Client: The target is a type II toxin-antitoxin system RelE/ParE family toxin, or possibly one domain of it.

Target sequence: MRPVFWSEEARQDYFEILHYIASDNPFAAERIVDAIEEAGNELSQFATGRPGRVAGTYEKLVIGLPYIVAYSITSKGGREVISILRVIHMARDWPAGEWPE

Starting minibinder sequence: SLMERLKEIKEVKTERDFLLLFALIFVLSKQLGKNPTEEEFEAFKKARKTLKKGFDKYGKKIEKKVKKAHKEIIKKGIKDLESVEKLVDEILN

Consultant: All structures and binding outcomes here come from computation, not measurement.

Client: The first trial makes the binder swaps p.Phe44Tyr, p.Arg48Asp and p.His70Phe. In helix 3, Phe44 packs on target Tyr14, Phe15 and Leu18, while Arg48 hydrogen-bonds to target Tyr14 and forms salt bridges with Glu30, Asp34 and Glu37. His70, in helix 4, contacts target Ala22 and Pro26. What happens to the strength of the complex?

Consultant: It is predicted to weaken greatly, and no reliable pose emerges. Aspartate would face an acidic patch, so repulsion is plausible, though the other swaps may contribute. The starting sequence remains the working design.

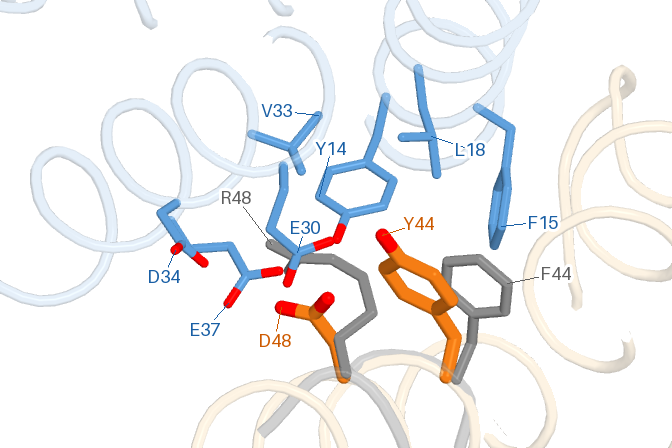
Binder p.Arg48Asp and p.Phe44Tyr overlaid on the earlier pose near target Tyr14, Glu30, Asp34 and Glu37, with old side chains gray, new ones orange and target residues blue. Only one of the repeated predictions is pictured each time, with dashes for its possible hydrogen bonds; a bond that most other predictions lack is treated as absent in the text.

Client: Take p.Phe26Leu, p.Lys34Arg and p.Asn35Asp. Phe26, in helix 2, rests on target Ala22. In the following loop, Lys34 makes a backbone hydrogen bond with target Gln12, and Asn35 grazes target Glu8 and Gln12. Suppose I claim this variant binds better. Do you agree?

Consultant: I disagree; predicted binding is much worse. Arg34 keeps the backbone bond, but Leu26 hardly reaches target Ala22, and Asp35 puts a negative charge near target Glu8. Lost packing and repulsion could both matter.

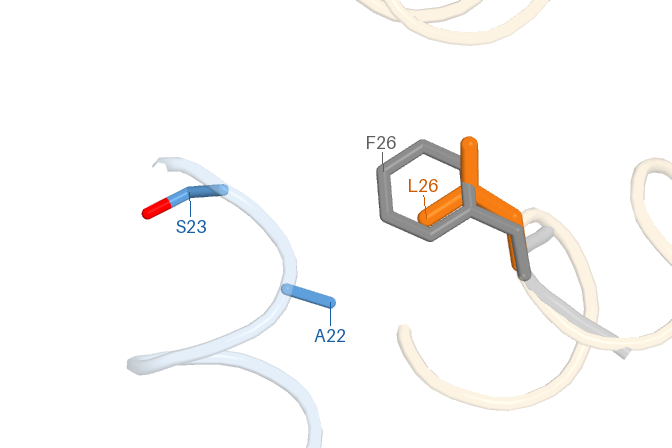
Binder p.Phe26Leu beside target Ala22 and Ser23.

Client: Binder Lys30 lies against target His19, Glu38 skims target Phe5 and Arg11, and Ile74 packs on target Ser23. How would p.Lys30His, p.Glu38Tyr and p.Ile74Leu fare together?

Consultant: Likely worse than the working design. His30 adds a hydrogen bond to target His19 and Tyr38 packs on target Trp6 and Arg11, while Leu74 nearly loses target Ser23. Despite the added contacts the prediction falls, and no one swap can be blamed.

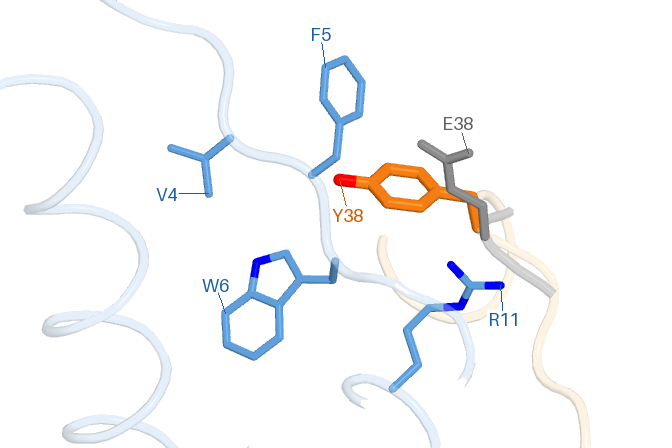
Binder p.Glu38Tyr near target Phe5, Trp6 and Arg11.

Client: Besides its salt bridges, binder Arg48 hydrogen-bonds to target Tyr14 and the Glu30 backbone, and leans on Val33. Does p.Arg48His alone impair binding?

Consultant: Yes, predicted binding is impaired. His48 packs on target Glu30 and Val33, but the hydrogen bonds and salt bridges vanish. Histidine is shorter and mostly neutral, which probably suits this acidic patch poorly.

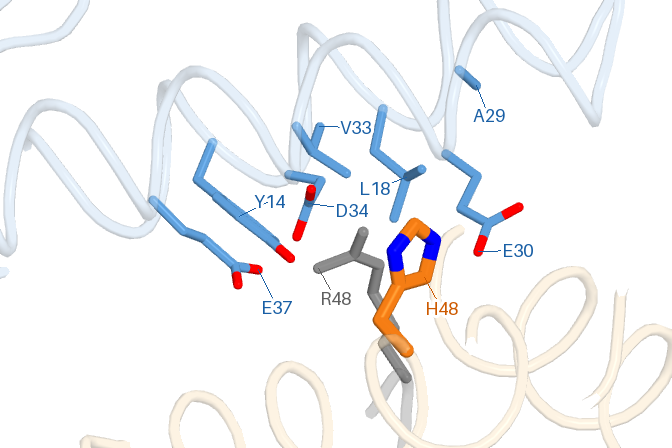
Binder p.Arg48His among target Tyr14, Glu30, Val33, Asp34 and Glu37.

Client: Now p.Gly33Asp, p.Phe41Ser and p.Glu63Ile. Binder Gly33 brushes target Gln12 and Phe15. Phe41, in helix 3, nestles among target Trp6, Arg11, Tyr14 and Phe15, and Glu63, in helix 4, touches target Phe27. The consequence?

Consultant: Decline, predicted to be steep, with no dependable placement of the binder. Small, polar serine would leave a largely aromatic pocket unfilled, although this trial cannot separate that from the other swaps.

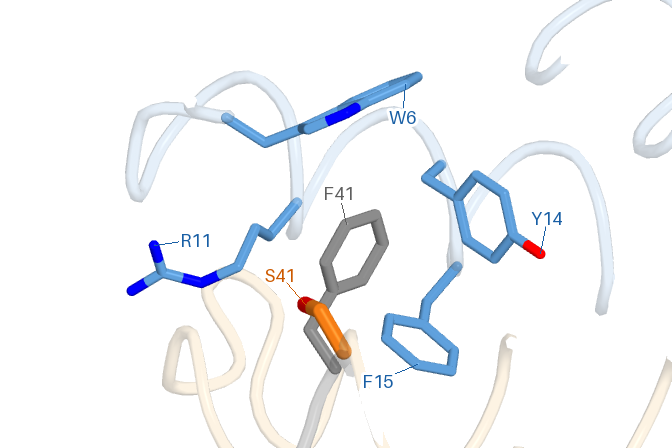
Binder p.Phe41Ser overlaid on the earlier pose, with target Trp6, Arg11, Tyr14 and Phe15.

Client: Would p.Arg48Gln, replacing the arginine that bridges the target's acidic side chains, tighten or loosen the grip?

Consultant: Loosen it greatly, in the prediction. Gln48 only grazes target Tyr14, Leu18, Glu30 and Val33. Elsewhere, binder Ser29 gains a backbone hydrogen bond with target His19, and Lys67 leaves target Phe27. Polarity without arginine's charge and reach seems insufficient.

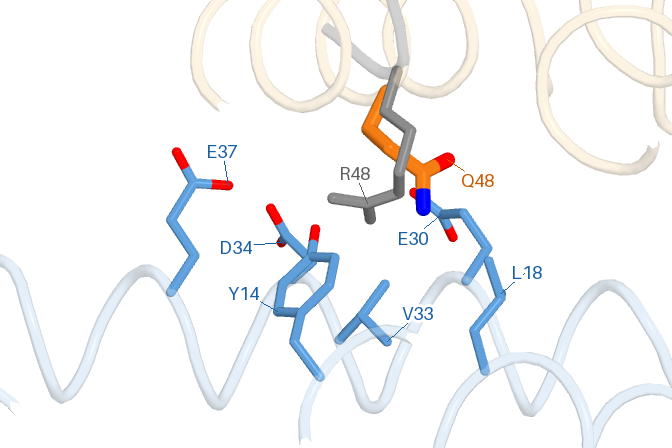
Binder p.Arg48Gln near target Tyr14, Glu30, Asp34 and Glu37.

Client: What does p.Phe41Ile do to the complex? It replaces the ring sitting among target Trp6, Arg11, Tyr14 and Phe15.

Consultant: It sharply weakens predicted binding and leaves the pose uncertain. Isoleucine is hydrophobic too, so the pocket probably needs the size and flat face of the ring.

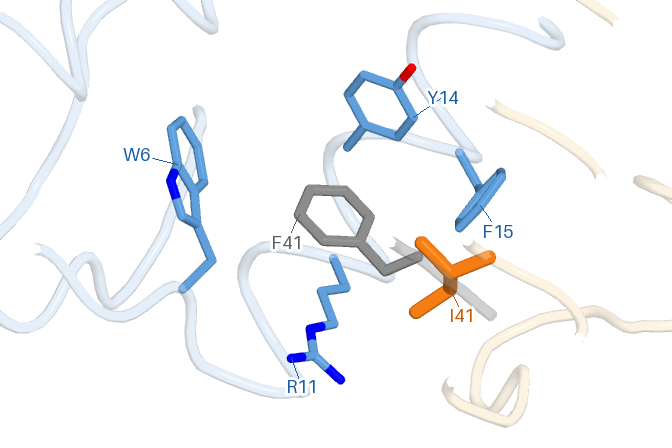
Binder p.Phe41Ile with target Trp6, Arg11, Tyr14 and Phe15.

Client: Consider p.Arg48Tyr, p.Phe55Leu and p.Glu63Ser. Binder Arg48 holds the acidic patch, Phe55 just reaches target Phe27, and Glu63 packs on that same ring. Would you agree that this is a better binder?

Consultant: No, it is modelled as far worse. Tyr48 hydrogen-bonds to the backbone of target Ala29 and Glu30, and Leu55 and Ser63 both contact target Phe27. However, position 48 loses its salt bridges, and binder Lys45 leaves target Glu37. The missing charge is a likely contributor.

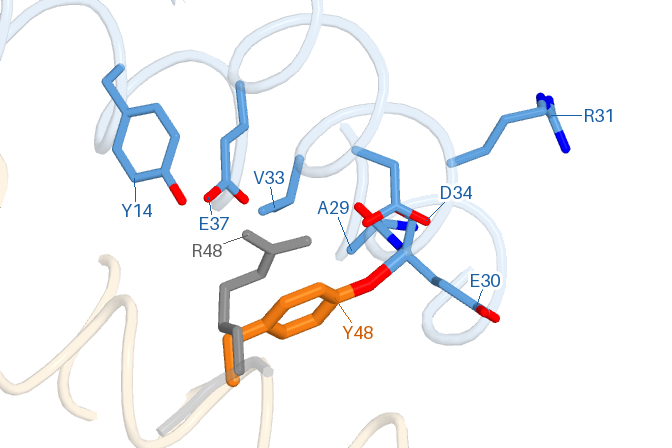
Binder p.Arg48Tyr near target Ala29, Glu30, Val33 and Asp34.

Client: Binder Lys45 lies against target Glu37, while Val66 packs on target Phe27 and Phe55 skims it. How would the binder fare with p.Lys45His, p.Phe55Gln and p.Val66Phe?

Consultant: Likely far worse, and its position on the target is unresolved. Losing a positive charge near target Glu37 or crowding target Phe27 might contribute, but there are no reliable contacts to decide by.

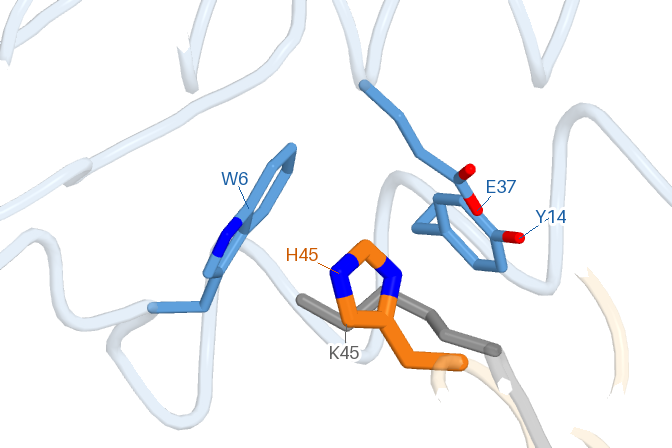
Binder p.Lys45His near target Trp6, Tyr14 and Glu37.

Client: Do p.Phe41Ala, p.Phe55Met and p.Glu63Asp impair binding? Binder Phe41 fills the aromatic pocket, and the other two border target Phe27.

Consultant: Yes, severely in the prediction, which gives no trustworthy pose. Alanine would leave the pocket mostly empty. That fits the isoleucine result, though the accompanying swaps are not cleared.

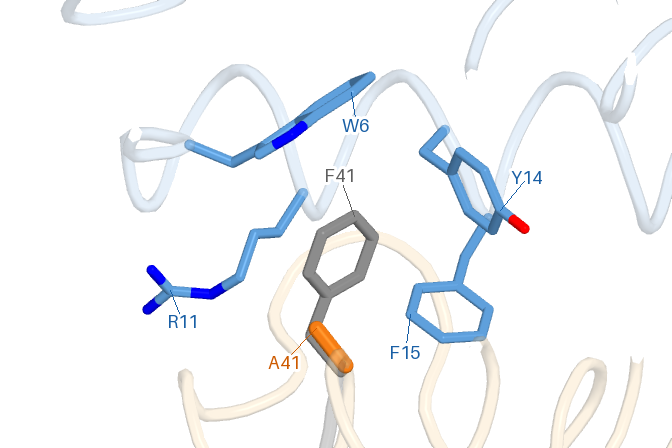
Binder p.Phe41Ala overlaid on the earlier pose, with target Trp6, Arg11, Tyr14 and Phe15.

Client: Next come p.Phe26Tyr, p.Gly33Lys and p.Phe55His. Binder Phe26 rests on target Ala22, Gly33 brushes target Gln12 and Phe15, and Phe55 skims target Phe27. In a word?

Consultant: Improvement, as predicted. Tyr26 packs along target His19, Ala22 and Ser23 and hydrogen-bonds to Ser23. Lys33 lies on target Phe15 and Glu16, while His55 makes no lasting contact. The added hydroxyl and the long, positive side chain plausibly help, but neither is tested alone. All three swaps enter the working design.

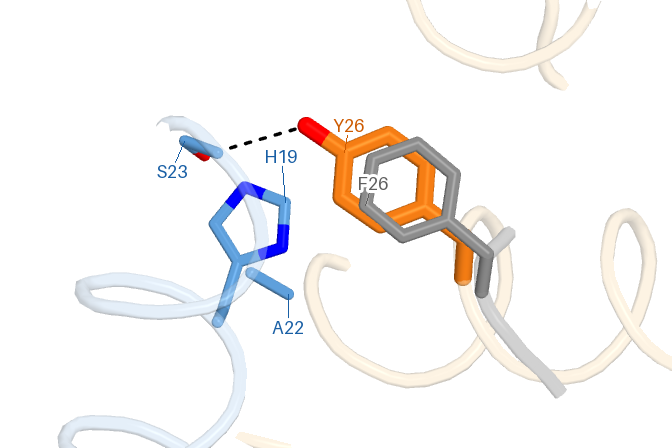
Binder p.Phe26Tyr beside target His19, Ala22 and Ser23.

Client: Binder Phe22, in helix 2, packs on target Pro26. Would p.Phe22Met tighten or loosen the grip?

Consultant: Tighten it, according to the prediction. Met22 reaches both target Pro26 and Phe27. Binder Phe18 also meets target Phe27, and Tyr26 and Ser29 gain contacts with target His19, though His70 loses its hydrogen bond to target Ala22. Flexible methionine may let helix 2 settle more snugly. This swap joins the working design.

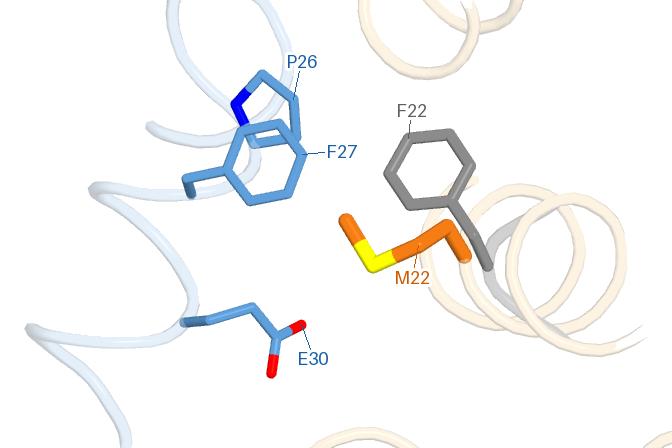
Binder p.Phe22Met near target Pro26, Phe27 and Glu30.

Client: On that new background, what does p.Phe41Leu do? The ring still contacts target Trp6, Arg11, Tyr14 and Phe15.

Consultant: It weakens the modelled complex greatly. Leu41 keeps target Arg11 and Phe15 but misses Trp6 and Tyr14. Binder Phe44 also loses target Tyr14, and Lys67 loses target Phe27. Leucine apparently cannot span the pocket.

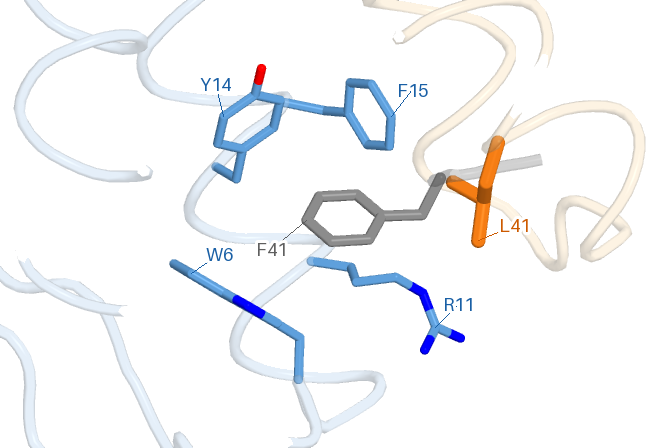
Binder p.Phe41Leu with target Trp6, Arg11, Tyr14 and Phe15.

Client: Binder Glu38, in helix 3, only skims target Phe5 and Arg11. Say I claim that p.Glu38Leu binds better. Agreed?

Consultant: No, predicted binding is about equal. Leu38 packs on target Arg11, but this peripheral contact seems to add little. The working design keeps Glu38.

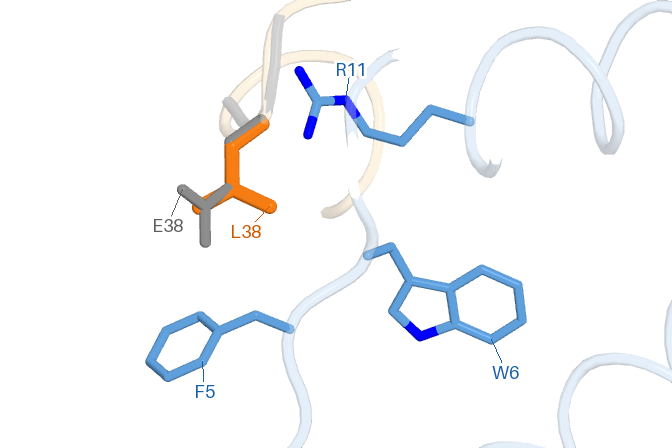
Binder p.Glu38Leu near target Phe5, Trp6 and Arg11.

Client: How would p.Phe18Pro, p.Lys45Leu and p.Glu63Ile fare? Binder Phe18 and Glu63 touch target Phe27, and Lys45 touches target Glu37.

Consultant: Likely worse than the working design. Pro18 has no persistent target contact, Leu45 packs on target Tyr14 and Glu37, and Ile63 stays on target Phe27. Proline may disturb helix 2, and leucine removes a charge near the acidic patch, but their effects cannot be separated.

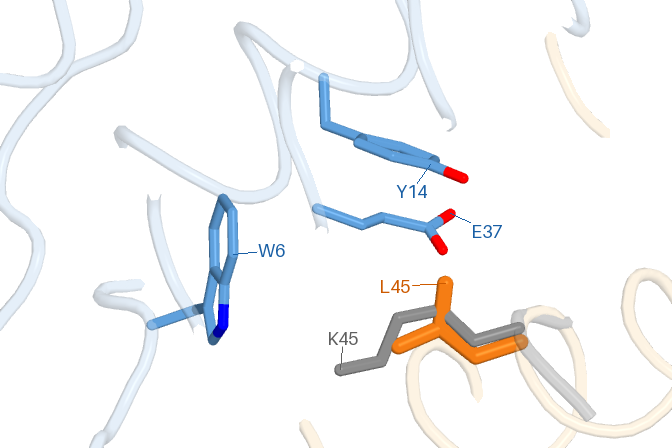
Binder p.Lys45Leu near target Trp6, Tyr14 and Glu37.

Client: Asn35, in the binder's loop, grazes target Glu8 and Gln12. Does p.Asn35Thr impair binding?

Consultant: No, predicted binding stays about the same. Thr35 touches those residues just as lightly, and binder Lys34 regains a backbone hydrogen bond with target Gln12. Either small, neutral side chain seems acceptable, and the working design keeps Asn35.

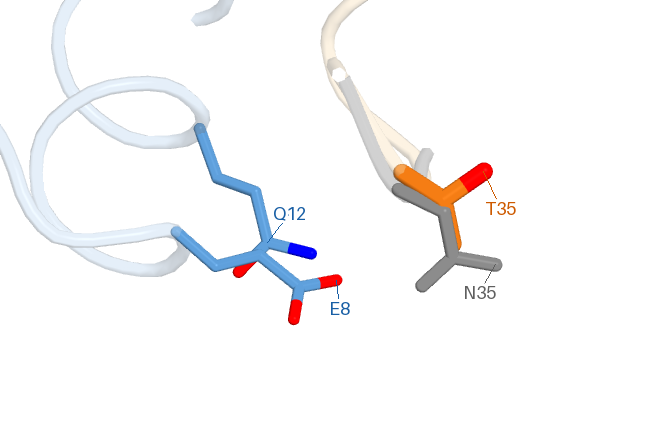
Binder p.Asn35Thr beside target Glu8 and Gln12.

Client: Take p.Lys33His, p.Phe44Trp and p.Arg48Lys. Binder Lys33 lies on target Phe15 and Glu16, Phe44 covers target Tyr14, Phe15 and Leu18, and Arg48 bridges target Glu30, Asp34 and Glu37. One word?

Consultant: Decline, a large one in the prediction. His33 trades target Glu16 for His19, and Trp44 keeps its packing and adds a hydrogen bond to target Tyr14. Lys48 still bonds with target Tyr14, Asp34 and Glu37 but loses Glu30 and Val33. Binder Phe18 and Met22 also lose their target contacts. Lysine's narrower bonding range or tryptophan's bulk may shift the binder, though no swap is isolated.

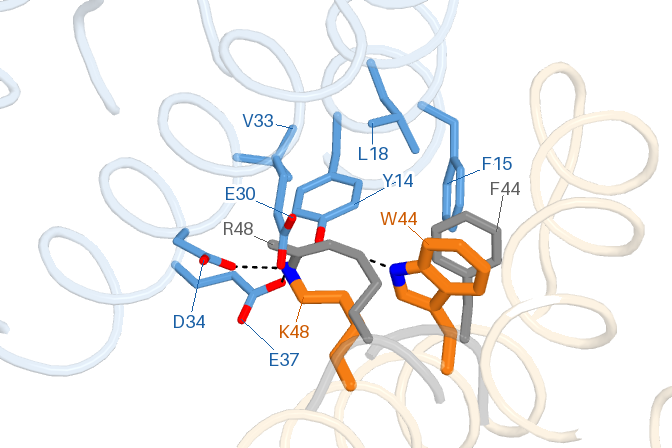
Binder p.Arg48Lys and p.Phe44Trp near target Tyr14, Phe15, Glu30, Asp34 and Glu37.

Client: Would p.Phe41Glu, replacing the ring against target Trp6, Arg11, Tyr14 and Phe15, tighten or loosen the grip?

Consultant: It is expected to loosen it greatly, and no convincing pose appears. Although target Arg11 is nearby, glutamate would put a charge among aromatic rings and probably cannot replace the packing.

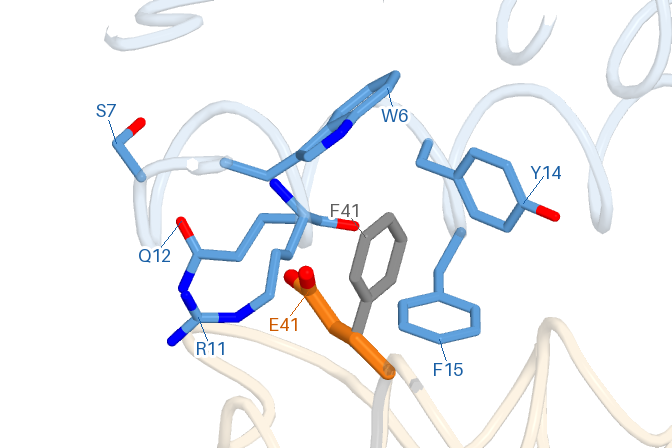
Binder p.Phe41Glu overlaid on the earlier pose, with target Trp6, Arg11, Tyr14 and Phe15.

Client: Which design is best overall?

Consultant: The one carrying p.Phe22Met, p.Phe26Tyr, p.Gly33Lys and p.Phe55His. It is predicted to bind far better than the start, with a confidently modelled interface in which His55 does rest on target Phe27.

Final sequence: SLMERLKEIKEVKTERDFLLLMALIYVLSKQLKKNPTEEEFEAFKKARKTLKKGHDKYGKKIEKKVKKAHKEIIKKGIKDLESVEKLVDEILN

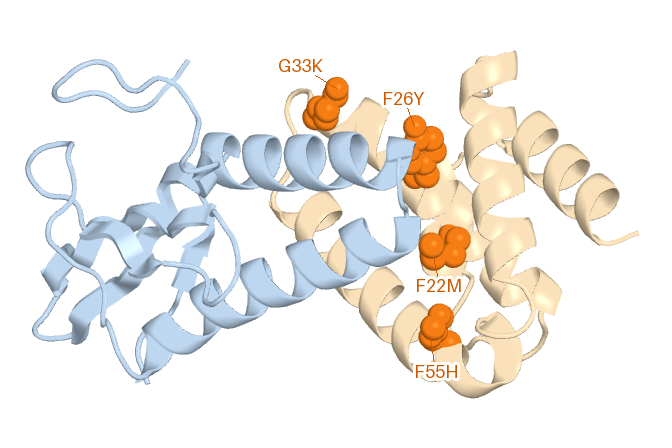
The whole final complex, with the target pale blue, the binder pale orange and side chains that differ from the start as orange spheres.

Client: What does this target want from a binder?

Consultant: The predictions favor two anchors on the binder's helix 3. One is phenylalanine at 41, filling the pocket of target Trp6, Arg11, Tyr14 and Phe15, with Phe44 packing alongside. Even leucine and isoleucine fall far short at 41. The other is arginine at 48, whose length, charge and hydrogen bonding suit target Tyr14, Glu30, Asp34 and Glu37. Binder Lys45 and Lys52 flank that acidic patch.

On helix 2, they favor flexible, hydrophobic methionine at 22 against target Pro26 and Phe27. Tyrosine at 26, against target His19, Ala22 and Ser23, and lysine at 33, against target Phe15 and Glu16, are favored as a set with His55. Binder positions 63, 66, 67 and 70 complete the packing around target Pro26 and Phe27. Positions 35 and 38 tolerate threonine and leucine respectively, without gain.

The predictions argue against smaller or charged residues at 41 and against replacing Arg48. More tentatively, since these come only in combinations, they disfavor shrinking position 26, an acid near target Glu8, and proline within helix 2.